# Fitting an antibody to the strands and tail of ThiS

The bacterial sulfur carrier protein ThiS offers a surface of short strands, an arginine-bearing loop and a C-terminal tail that runs from greasy side chains into glycines. Our binder, an antibody Fv, covers this surface with its heavy and light chains.

Target sequence: MRIQLNGQPYDLPAEVDTVERLIQHLQLERRIVVVEHNRRVLEKEDHASAVLREGDALEIVHFVGGG

Starting binder: VH: QVQLQQSGPRLVRPSQTLSLTCAISGDSITSGYNLLSWIRQSPSRGLEWLGRTIVRVPGSNDYAVSVKSRITVNPDTSRNQFTLQLNSVTPEDTALYYCARLLSYPNQPSSSYWGQGTLVTVSS VL: QSALTQPASVSGSPGQSITISCTGTSSNVGGYEEISWYQQHPDKAPKVLLYDVSKRPSGVSSRFSGSKSGNTASLTISGLQAEDQADYHCSSLDSSKNWVFGGGTKLTVL

The predicted pose of the binder on its target:
Amino acid sequence: MRIQLNGQPYDLPAEVDTVERLIQHLQLERRIVVVEHNRRVLEKEDHASAVLREGDALEIVHFVGGG
Amino acid sequence: QVQLQQSGPRLVRPSQTLSLTCAISGDSITSGYNLLSWIRQSPSRGLEWLGRTIVRVPGSNDYAVSVKSRITVNPDTSRNQFTLQLNSVTPEDTALYYCARLLSYPNQPSSSYWGQGTLVTVSS
Amino acid sequence: QSALTQPASVSGSPGQSITISCTGTSSNVGGYEEISWYQQHPDKAPKVLLYDVSKRPSGVSSRFSGSKSGNTASLTISGLQAEDQADYHCSSLDSSKNWVFGGGTKLTVL
């Protein structure tokens, strides 16, 4: 599956089919992140039910530099 | 290079709205995934993060629990600025206020940038 | 009261190493990697020294290092220099997505 991740094409294994699994795939599961899926900002509790599809647009921002 | 220049009042009366502006030069506010943040400092409380906005992720604003009911942070892309509005101020809001453009992933700037600070006194 | 506990002051001589502690709880330092250290000289804005426990932004000397164990983060400054005399603040994300800070540590270089 290919998505747009932070404005770049990104190829995913077939098992990475939810936002939660994408966060785990990126090794961000222990981080606080901001997630926008197809122009909708998600809450953390929505990550497991947000299904990824071919061509989906994701913005994932996590905090660096403390503030 | 990137510089943050603050402006706004130095004296605000209790119950009024504190409004501060942070103008960015040397880069566009729409560039990357920067954390456009407000932090204040007082002798009694030290440093306090107040909130932030991310221009490229509209609706992602986040605020400190202690001020969440009274605070708004907004970008103004046409003027390359972002603002703080803090409603219903009390003397406890007296502090040195900083704006900052802080590091984020995926498009990290090479360093963080802070404004010069604005000392705001809330008093009758 | 600060959410994170730092010593009020530390001192050292030029060339020595010193360590500043920052103790929180499992709801902040113990549970999150978003831990930062700031240097603040008098009348200046804070400057980020470390983020993500131990990472240095561009332009920060390798004399500054960081670590964490349990609920305590540590900043170590090696090869102490006169210009290191400043206030040092730690911060952490917490479970409410707030950035919480320590009360600060005044470092004196004798």

Every structure here, and every verdict on whether binding rises, falls or holds, is computed rather than measured. Each variant is built on and compared with the incumbent, the best design so far. Binder residues are marked heavy or light and numbered sequentially along each chain.

## The tail and its neighboring surfaces

Light Trp99 rests against target Phe63, Gly66 and Gly67. Is the binder worse after light W99H?

Prediction: No, it binds about the same, and the starting design stays. Histidine makes no steady contact, and heavy Ser37 loses its hydrogen bond to target Gly67. The contacts don't explain why this costs so little.

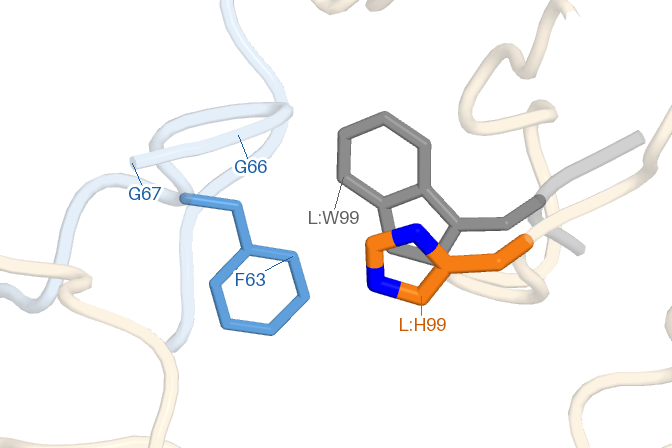
Light W99H beside target Phe63, Gly66 and Gly67, with the old side chain gray, the new one orange and the target blue. These views use one predicted model apiece and draw its polar contacts as dashes; a bond that most other predictions lack is treated as absent in the text.

Light Glu34 hydrogen-bonds to the backbone of target Ile32. Claim: light E34R beats the incumbent. Agree or disagree?

Prediction: Disagree; it binds far worse. No reliable bound arrangement emerges. Arginine's bulky, charged tip may fit poorly near target Arg30 and Arg31 in this design.

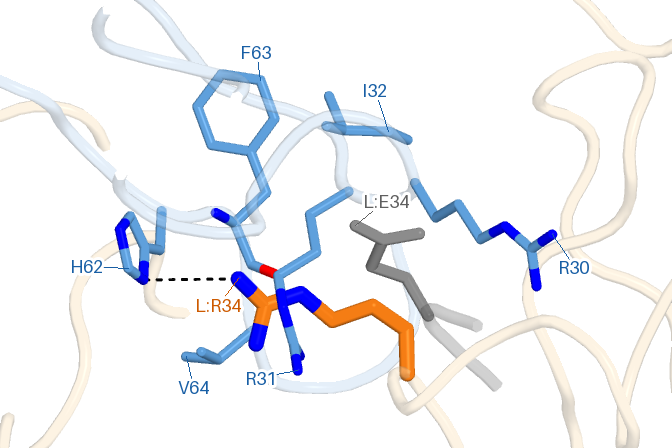
Light E34R with target Arg30, Arg31, Ile32 and Phe63.

Light Tyr32 leans on target Ile32. Weaker or stronger with light Y32F?

Prediction: Neither. Phenylalanine keeps the contact, suggesting that the hydroxyl adds little.

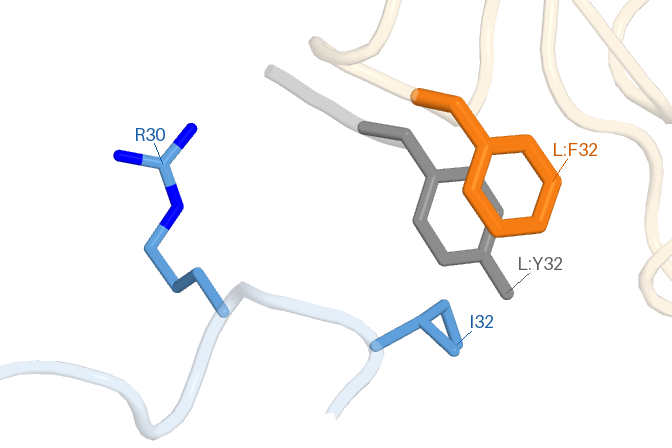
Light Y32F with target Arg30 and Ile32.

Heavy Val57, in CDR-H2, sits against target Glu36. Does heavy V57Q make a worse binder?

Prediction: No, it binds about the same. Glutamine only grazes target Val34. Hydrogen bonds to the target's tail are both lost and gained, perhaps balancing out.

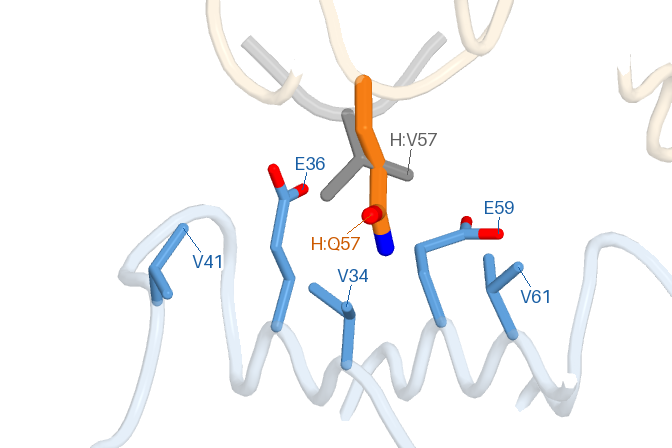
Heavy V57Q with target Val34, Glu36 and Val41.

Light Glu34 still has its bond to the target Ile32 backbone. Claim: light E34A improves on the incumbent. Agree or disagree?

Prediction: Agree, it binds better and becomes the incumbent. Alanine has no steady contact itself, but neighboring light Glu33 gains hydrogen bonds to target Arg30 and Arg31, and heavy Arg52 meets target Gly67. The smaller side chain may let CDR-L1 settle against the arginine loop.

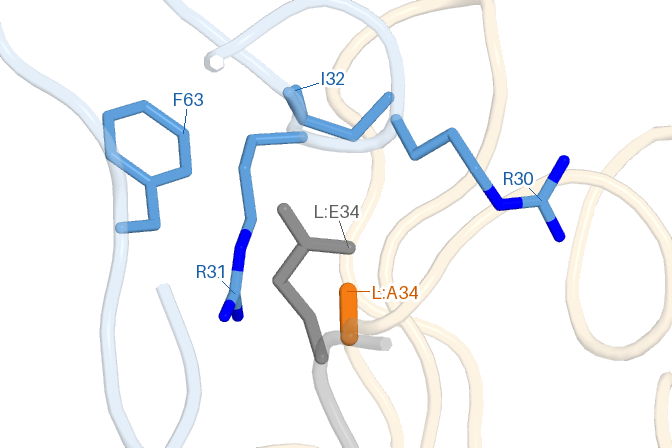
Light E34A with target Arg30, Arg31, Ile32 and Phe63.

Heavy Leu35 touches target Phe63 and Gly67, heavy Ser37 bonds to that glycine's backbone, and light Tyr32 meets target Arg30 and Ile32. Weaker or stronger with heavy L35N, heavy S37D and light Y32F?

Prediction: Weaker. Asparagine keeps only target Phe63, phenylalanine keeps only target Ile32, and aspartate loses the hydrogen bond. Since light Y32F alone is neutral in the starting design, suspicion falls on the heavy pair, which may loosen the hold on the tail's tip.

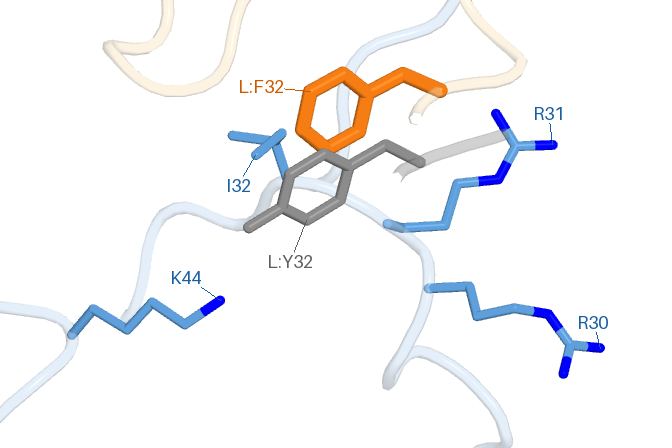
Light Y32F with target Arg30, Arg31, Ile32 and Lys44.

## CDR-H3 and the strand before the tail

Heavy Gln108 has no lasting contact with ThiS. Is the binder worse after heavy Q108D?

Prediction: No, it binds better, and the substitution is carried forward. Aspartate has no lasting contact either, so the contacts leave the gain unexplained.

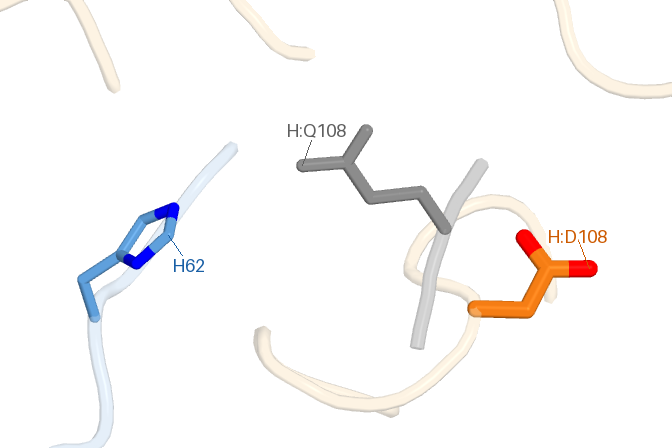
Heavy Q108D with target His62.

Heavy Tyr105 lies against target His62, and their backbones share a hydrogen bond. Claim: heavy Y105K makes a better binder. Agree or disagree?

Prediction: Disagree; it binds far worse. Lysine keeps both interactions and even reaches target Val64. A flexible, charged chain is probably a poor replacement for a flat ring beside histidine, even when it touches the same partner.

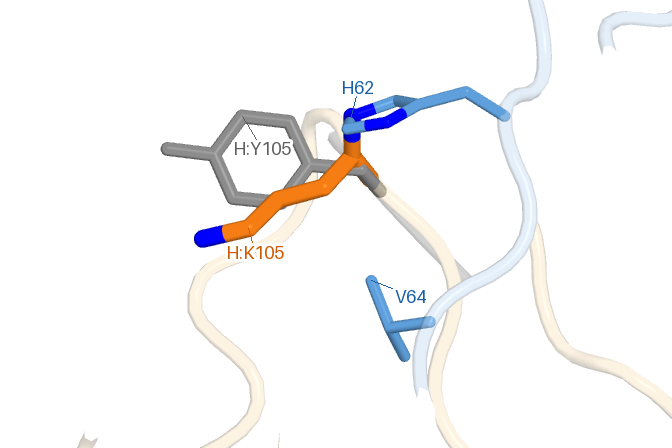
Heavy Y105K with target His62 and Val64.

## The arginine loop and the hydrophobic patch

Heavy Ser37 bonds to target Gly67, light Tyr32 covers target Arg30 and Ile32, and light Ala34 brushes target Phe63. Weaker or stronger with heavy S37G, light Y32D and light A34K?

Prediction: Stronger, and all three join the incumbent. Glycine gives up the bond, aspartate skims target Arg30, and lysine lies against target Arg31 despite their like charges. The binder shifts, with heavy Tyr33 leaving target Asn6 and Glu59 for Val34, Glu36 and Val41. This new seating may explain the gain, but no single substitution can take the credit.

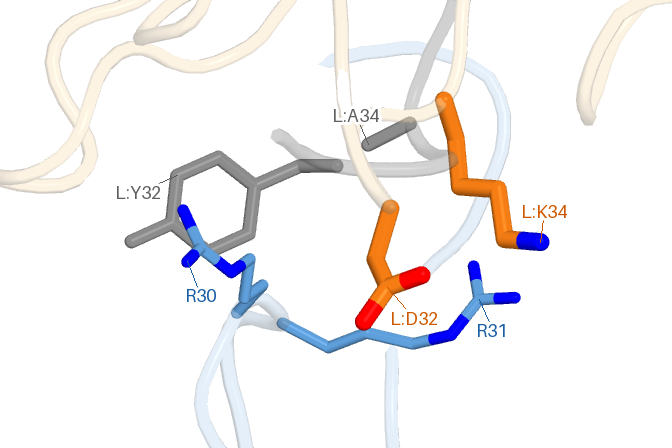
Light Y32D and A34K with target Arg30 and Arg31, the old binder overlaid on the new pose.

Heavy Leu35 now nestles among target Ile32, Phe63 and Gly67. Does heavy L35D make a worse binder?

Prediction: Yes, it binds far worse. The complex has no dependable pose, plausibly because burying a charge among greasy side chains is costly.

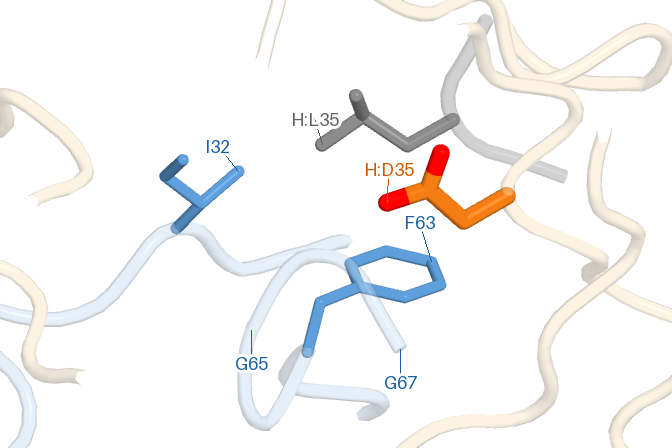
Heavy L35D with target Ile32, Phe63, Gly65 and Gly67.

Heavy Ser104 contacts target Val61 and Phe63. Claim: heavy S104A beats the incumbent. Agree or disagree?

Prediction: Disagree; it's about equal, so serine stays. Alanine touches the same pair, suggesting that a small side chain serves with or without a hydroxyl.

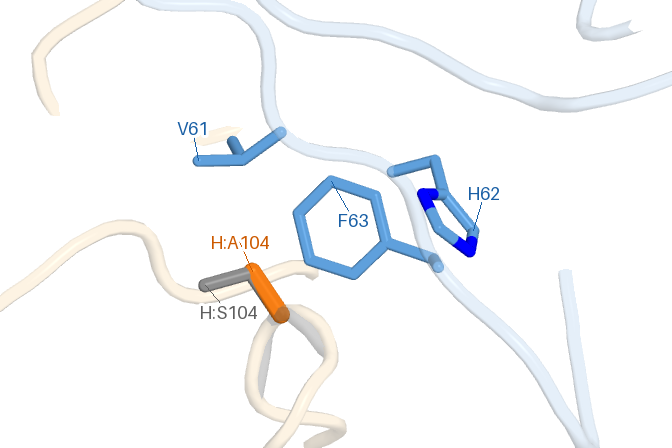
Heavy S104A with target Val61, His62 and Phe63.

Heavy Leu35 fills the space by target Ile32, Phe63 and Gly67, heavy Pro58 touches target Glu43, and light Glu33 forms a salt bridge with target Arg30. Weaker or stronger with heavy L35G, heavy P58A and light E33R?

Prediction: Much weaker. Glycine hardly reaches target Phe63, alanine loses contact, and the new arginine puts a like charge against target Arg30, although light Asp32 takes over the salt bridge. Lost packing and repulsion could both contribute.

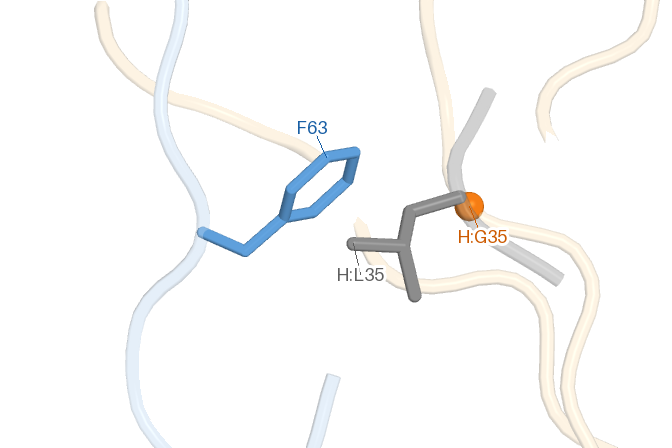
Heavy L35G with target Phe63, the old binder overlaid on the new pose.

## Around CDR-H2 and the tip of the tail

Heavy Arg52 touches target Ile32 and hydrogen-bonds to the Gly67 backbone. Heavy Pro58 meets target Glu43, and light Trp99 lines target Gly66 and Gly67. Is the binder worse after heavy R52I, heavy P58H and light W99L?

Prediction: Yes, it binds far worse. In a shifted pose, isoleucine finds target Phe63, histidine has no steady partner, and leucine just brushes target Gly66. A looser hold on the tail is a likely cause, though the three effects cannot be separated.

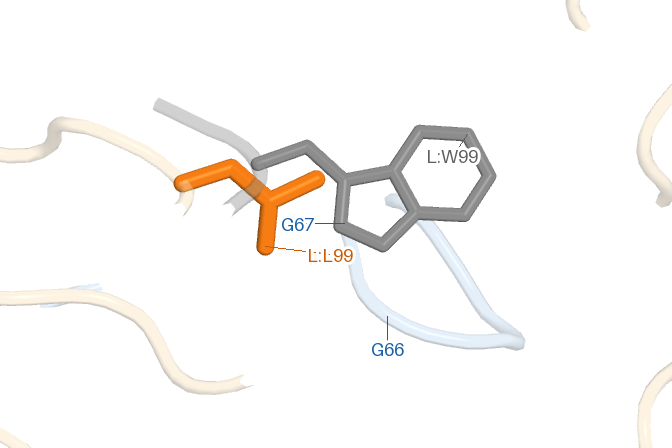
Light W99L with target Gly66 and Gly67, the old binder overlaid on the new pose.

Heavy Leu35 and Arg52 both contact target Ile32 and Gly67, while heavy Ile54 presses on target Val34 and Phe63. Claim: heavy L35F, R52Y and I54T together improve binding. Agree or disagree?

Prediction: Disagree; the variant binds far worse. Its placement is too uncertain to read contacts from. Two new rings may crowd the tail, while threonine offers less greasy surface.

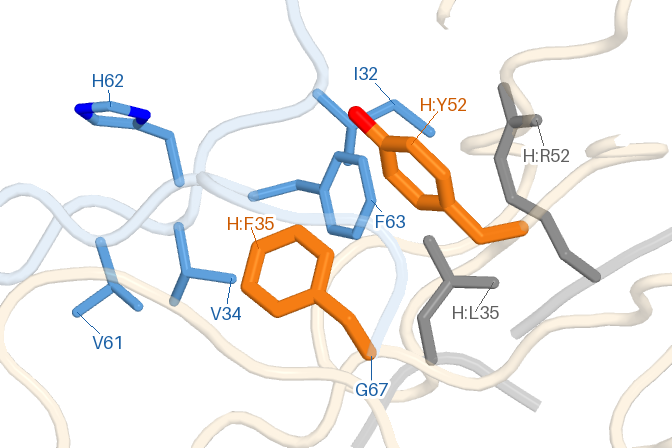
Heavy L35F and R52Y with target Ile32, Val34, Phe63 and Gly67.

Heavy Gly59 skims target Glu43, Lys44 and Glu45. Weaker or stronger with heavy G59Q?

Prediction: Neither, so glycine stays. Glutamine rests on target Glu43, a contact perhaps too exposed to add much.

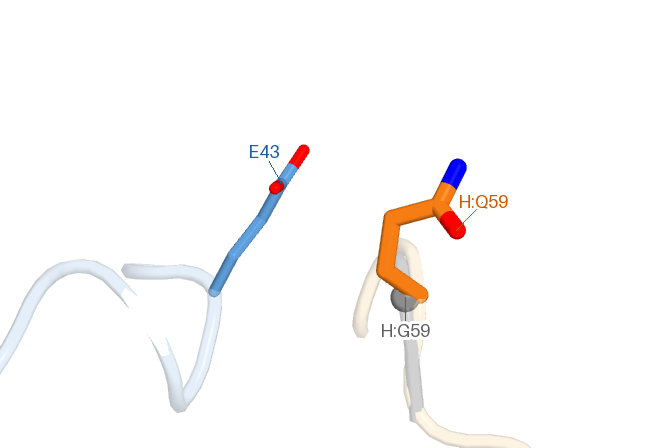
Heavy G59Q with target Glu43.

Heavy Leu35 sits against target Ile32, Phe63 and Gly67, heavy Pro58 meets target Glu43, and light Asp32 grazes target Arg30. Is the binder worse after heavy L35T, heavy P58Y and light D32Q?

Prediction: Yes, it binds far worse. No trustworthy pose is available to explain why, but the result matches the other variants that give up this leucine.

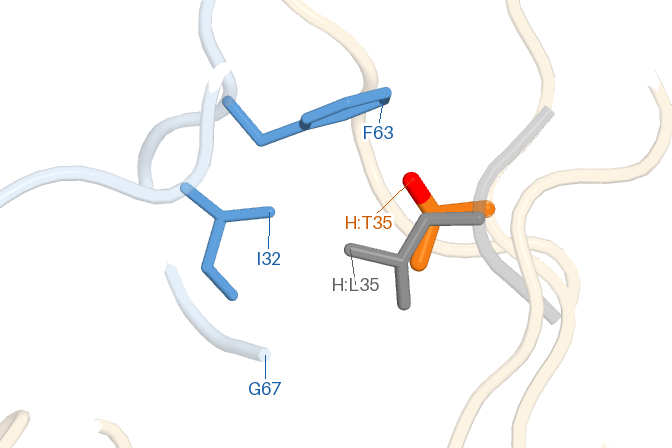
Heavy L35T with target Ile32, Phe63 and Gly67, the variant overlaid on the earlier design's pose.

Heavy Arg52 spans target Ile32 and the Gly67 backbone. Claim: heavy R52L alone beats the incumbent. Agree or disagree?

Prediction: Disagree; it binds far worse. Leucine finds no steady contact, the pose moves, and heavy Leu35 and Ile54 lose some of their packing. Arginine's reach and charge probably suit the target's C-terminus and help keep its neighbors in place.

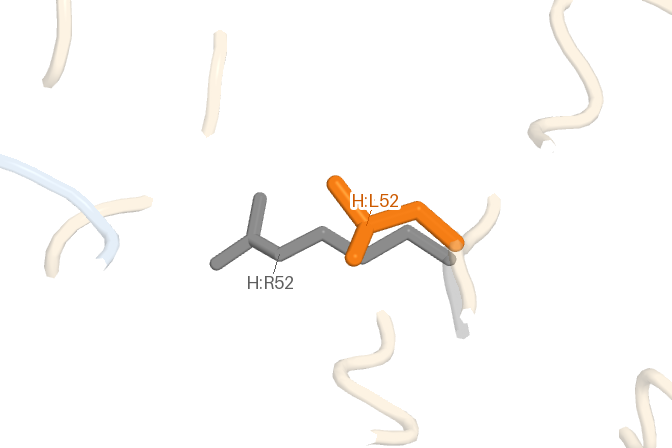
Heavy R52L, the old binder overlaid on the new pose, with no target residue near enough to draw.

## What ThiS wants from a binder

The best design carries heavy S37G and Q108D with light Y32D and E34K, the last reached by way of alanine. It is predicted to bind far better than the start, with a confidently modelled interface.

Final binder: VH: QVQLQQSGPRLVRPSQTLSLTCAISGDSITSGYNLLGWIRQSPSRGLEWLGRTIVRVPGSNDYAVSVKSRITVNPDTSRNQFTLQLNSVTPEDTALYYCARLLSYPNDPSSSYWGQGTLVTVSS VL: QSALTQPASVSGSPGQSITISCTGTSSNVGGDEKISWYQQHPDKAPKVLLYDVSKRPSGVSSRFSGSKSGNTASLTISGLQAEDQADYHCSSLDSSKNWVFGGGTKLTVL

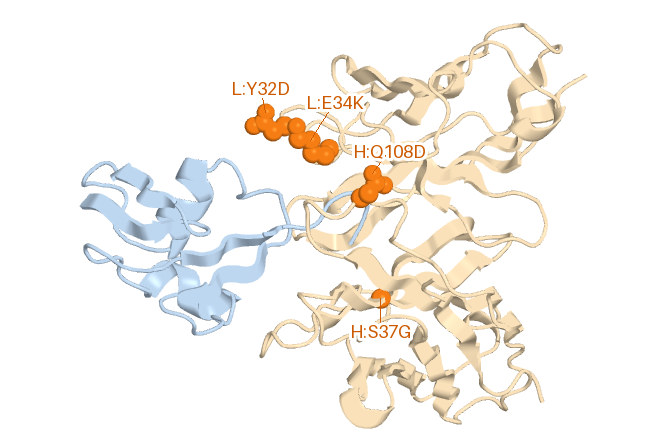
The final complex, with ThiS pale blue, the binder pale orange and side chains that differ from the start as orange spheres.

The predictions favor leucine at heavy 35 against target Ile32 and Phe63, arginine at heavy 52 reaching the terminal glycine, and an aromatic ring at heavy 105 beside target His62. Around them, heavy Tyr33, Ile54 and Val57 cover the target's valines, while light Glu33 and Asp52 pair with target Arg30 and Arg31.

They also favor aspartate at heavy 108 and, as a set, heavy Gly37 with light Asp32 and Lys34. Light 34 seems to depend on side chain and setting: arginine fares badly in the starting design, alanine helps, and lysine succeeds in company. Heavy 57, 59 and 104 and light 99 each tolerate the lone substitution tried there.

What the predictions discourage is disturbing the center. Avoid a charge at heavy 35, and be wary of polar, tiny or aromatic replacements there, all of which lose in combination. Avoid trading heavy Arg52 for a hydrophobic residue, or heavy Tyr105 for lysine.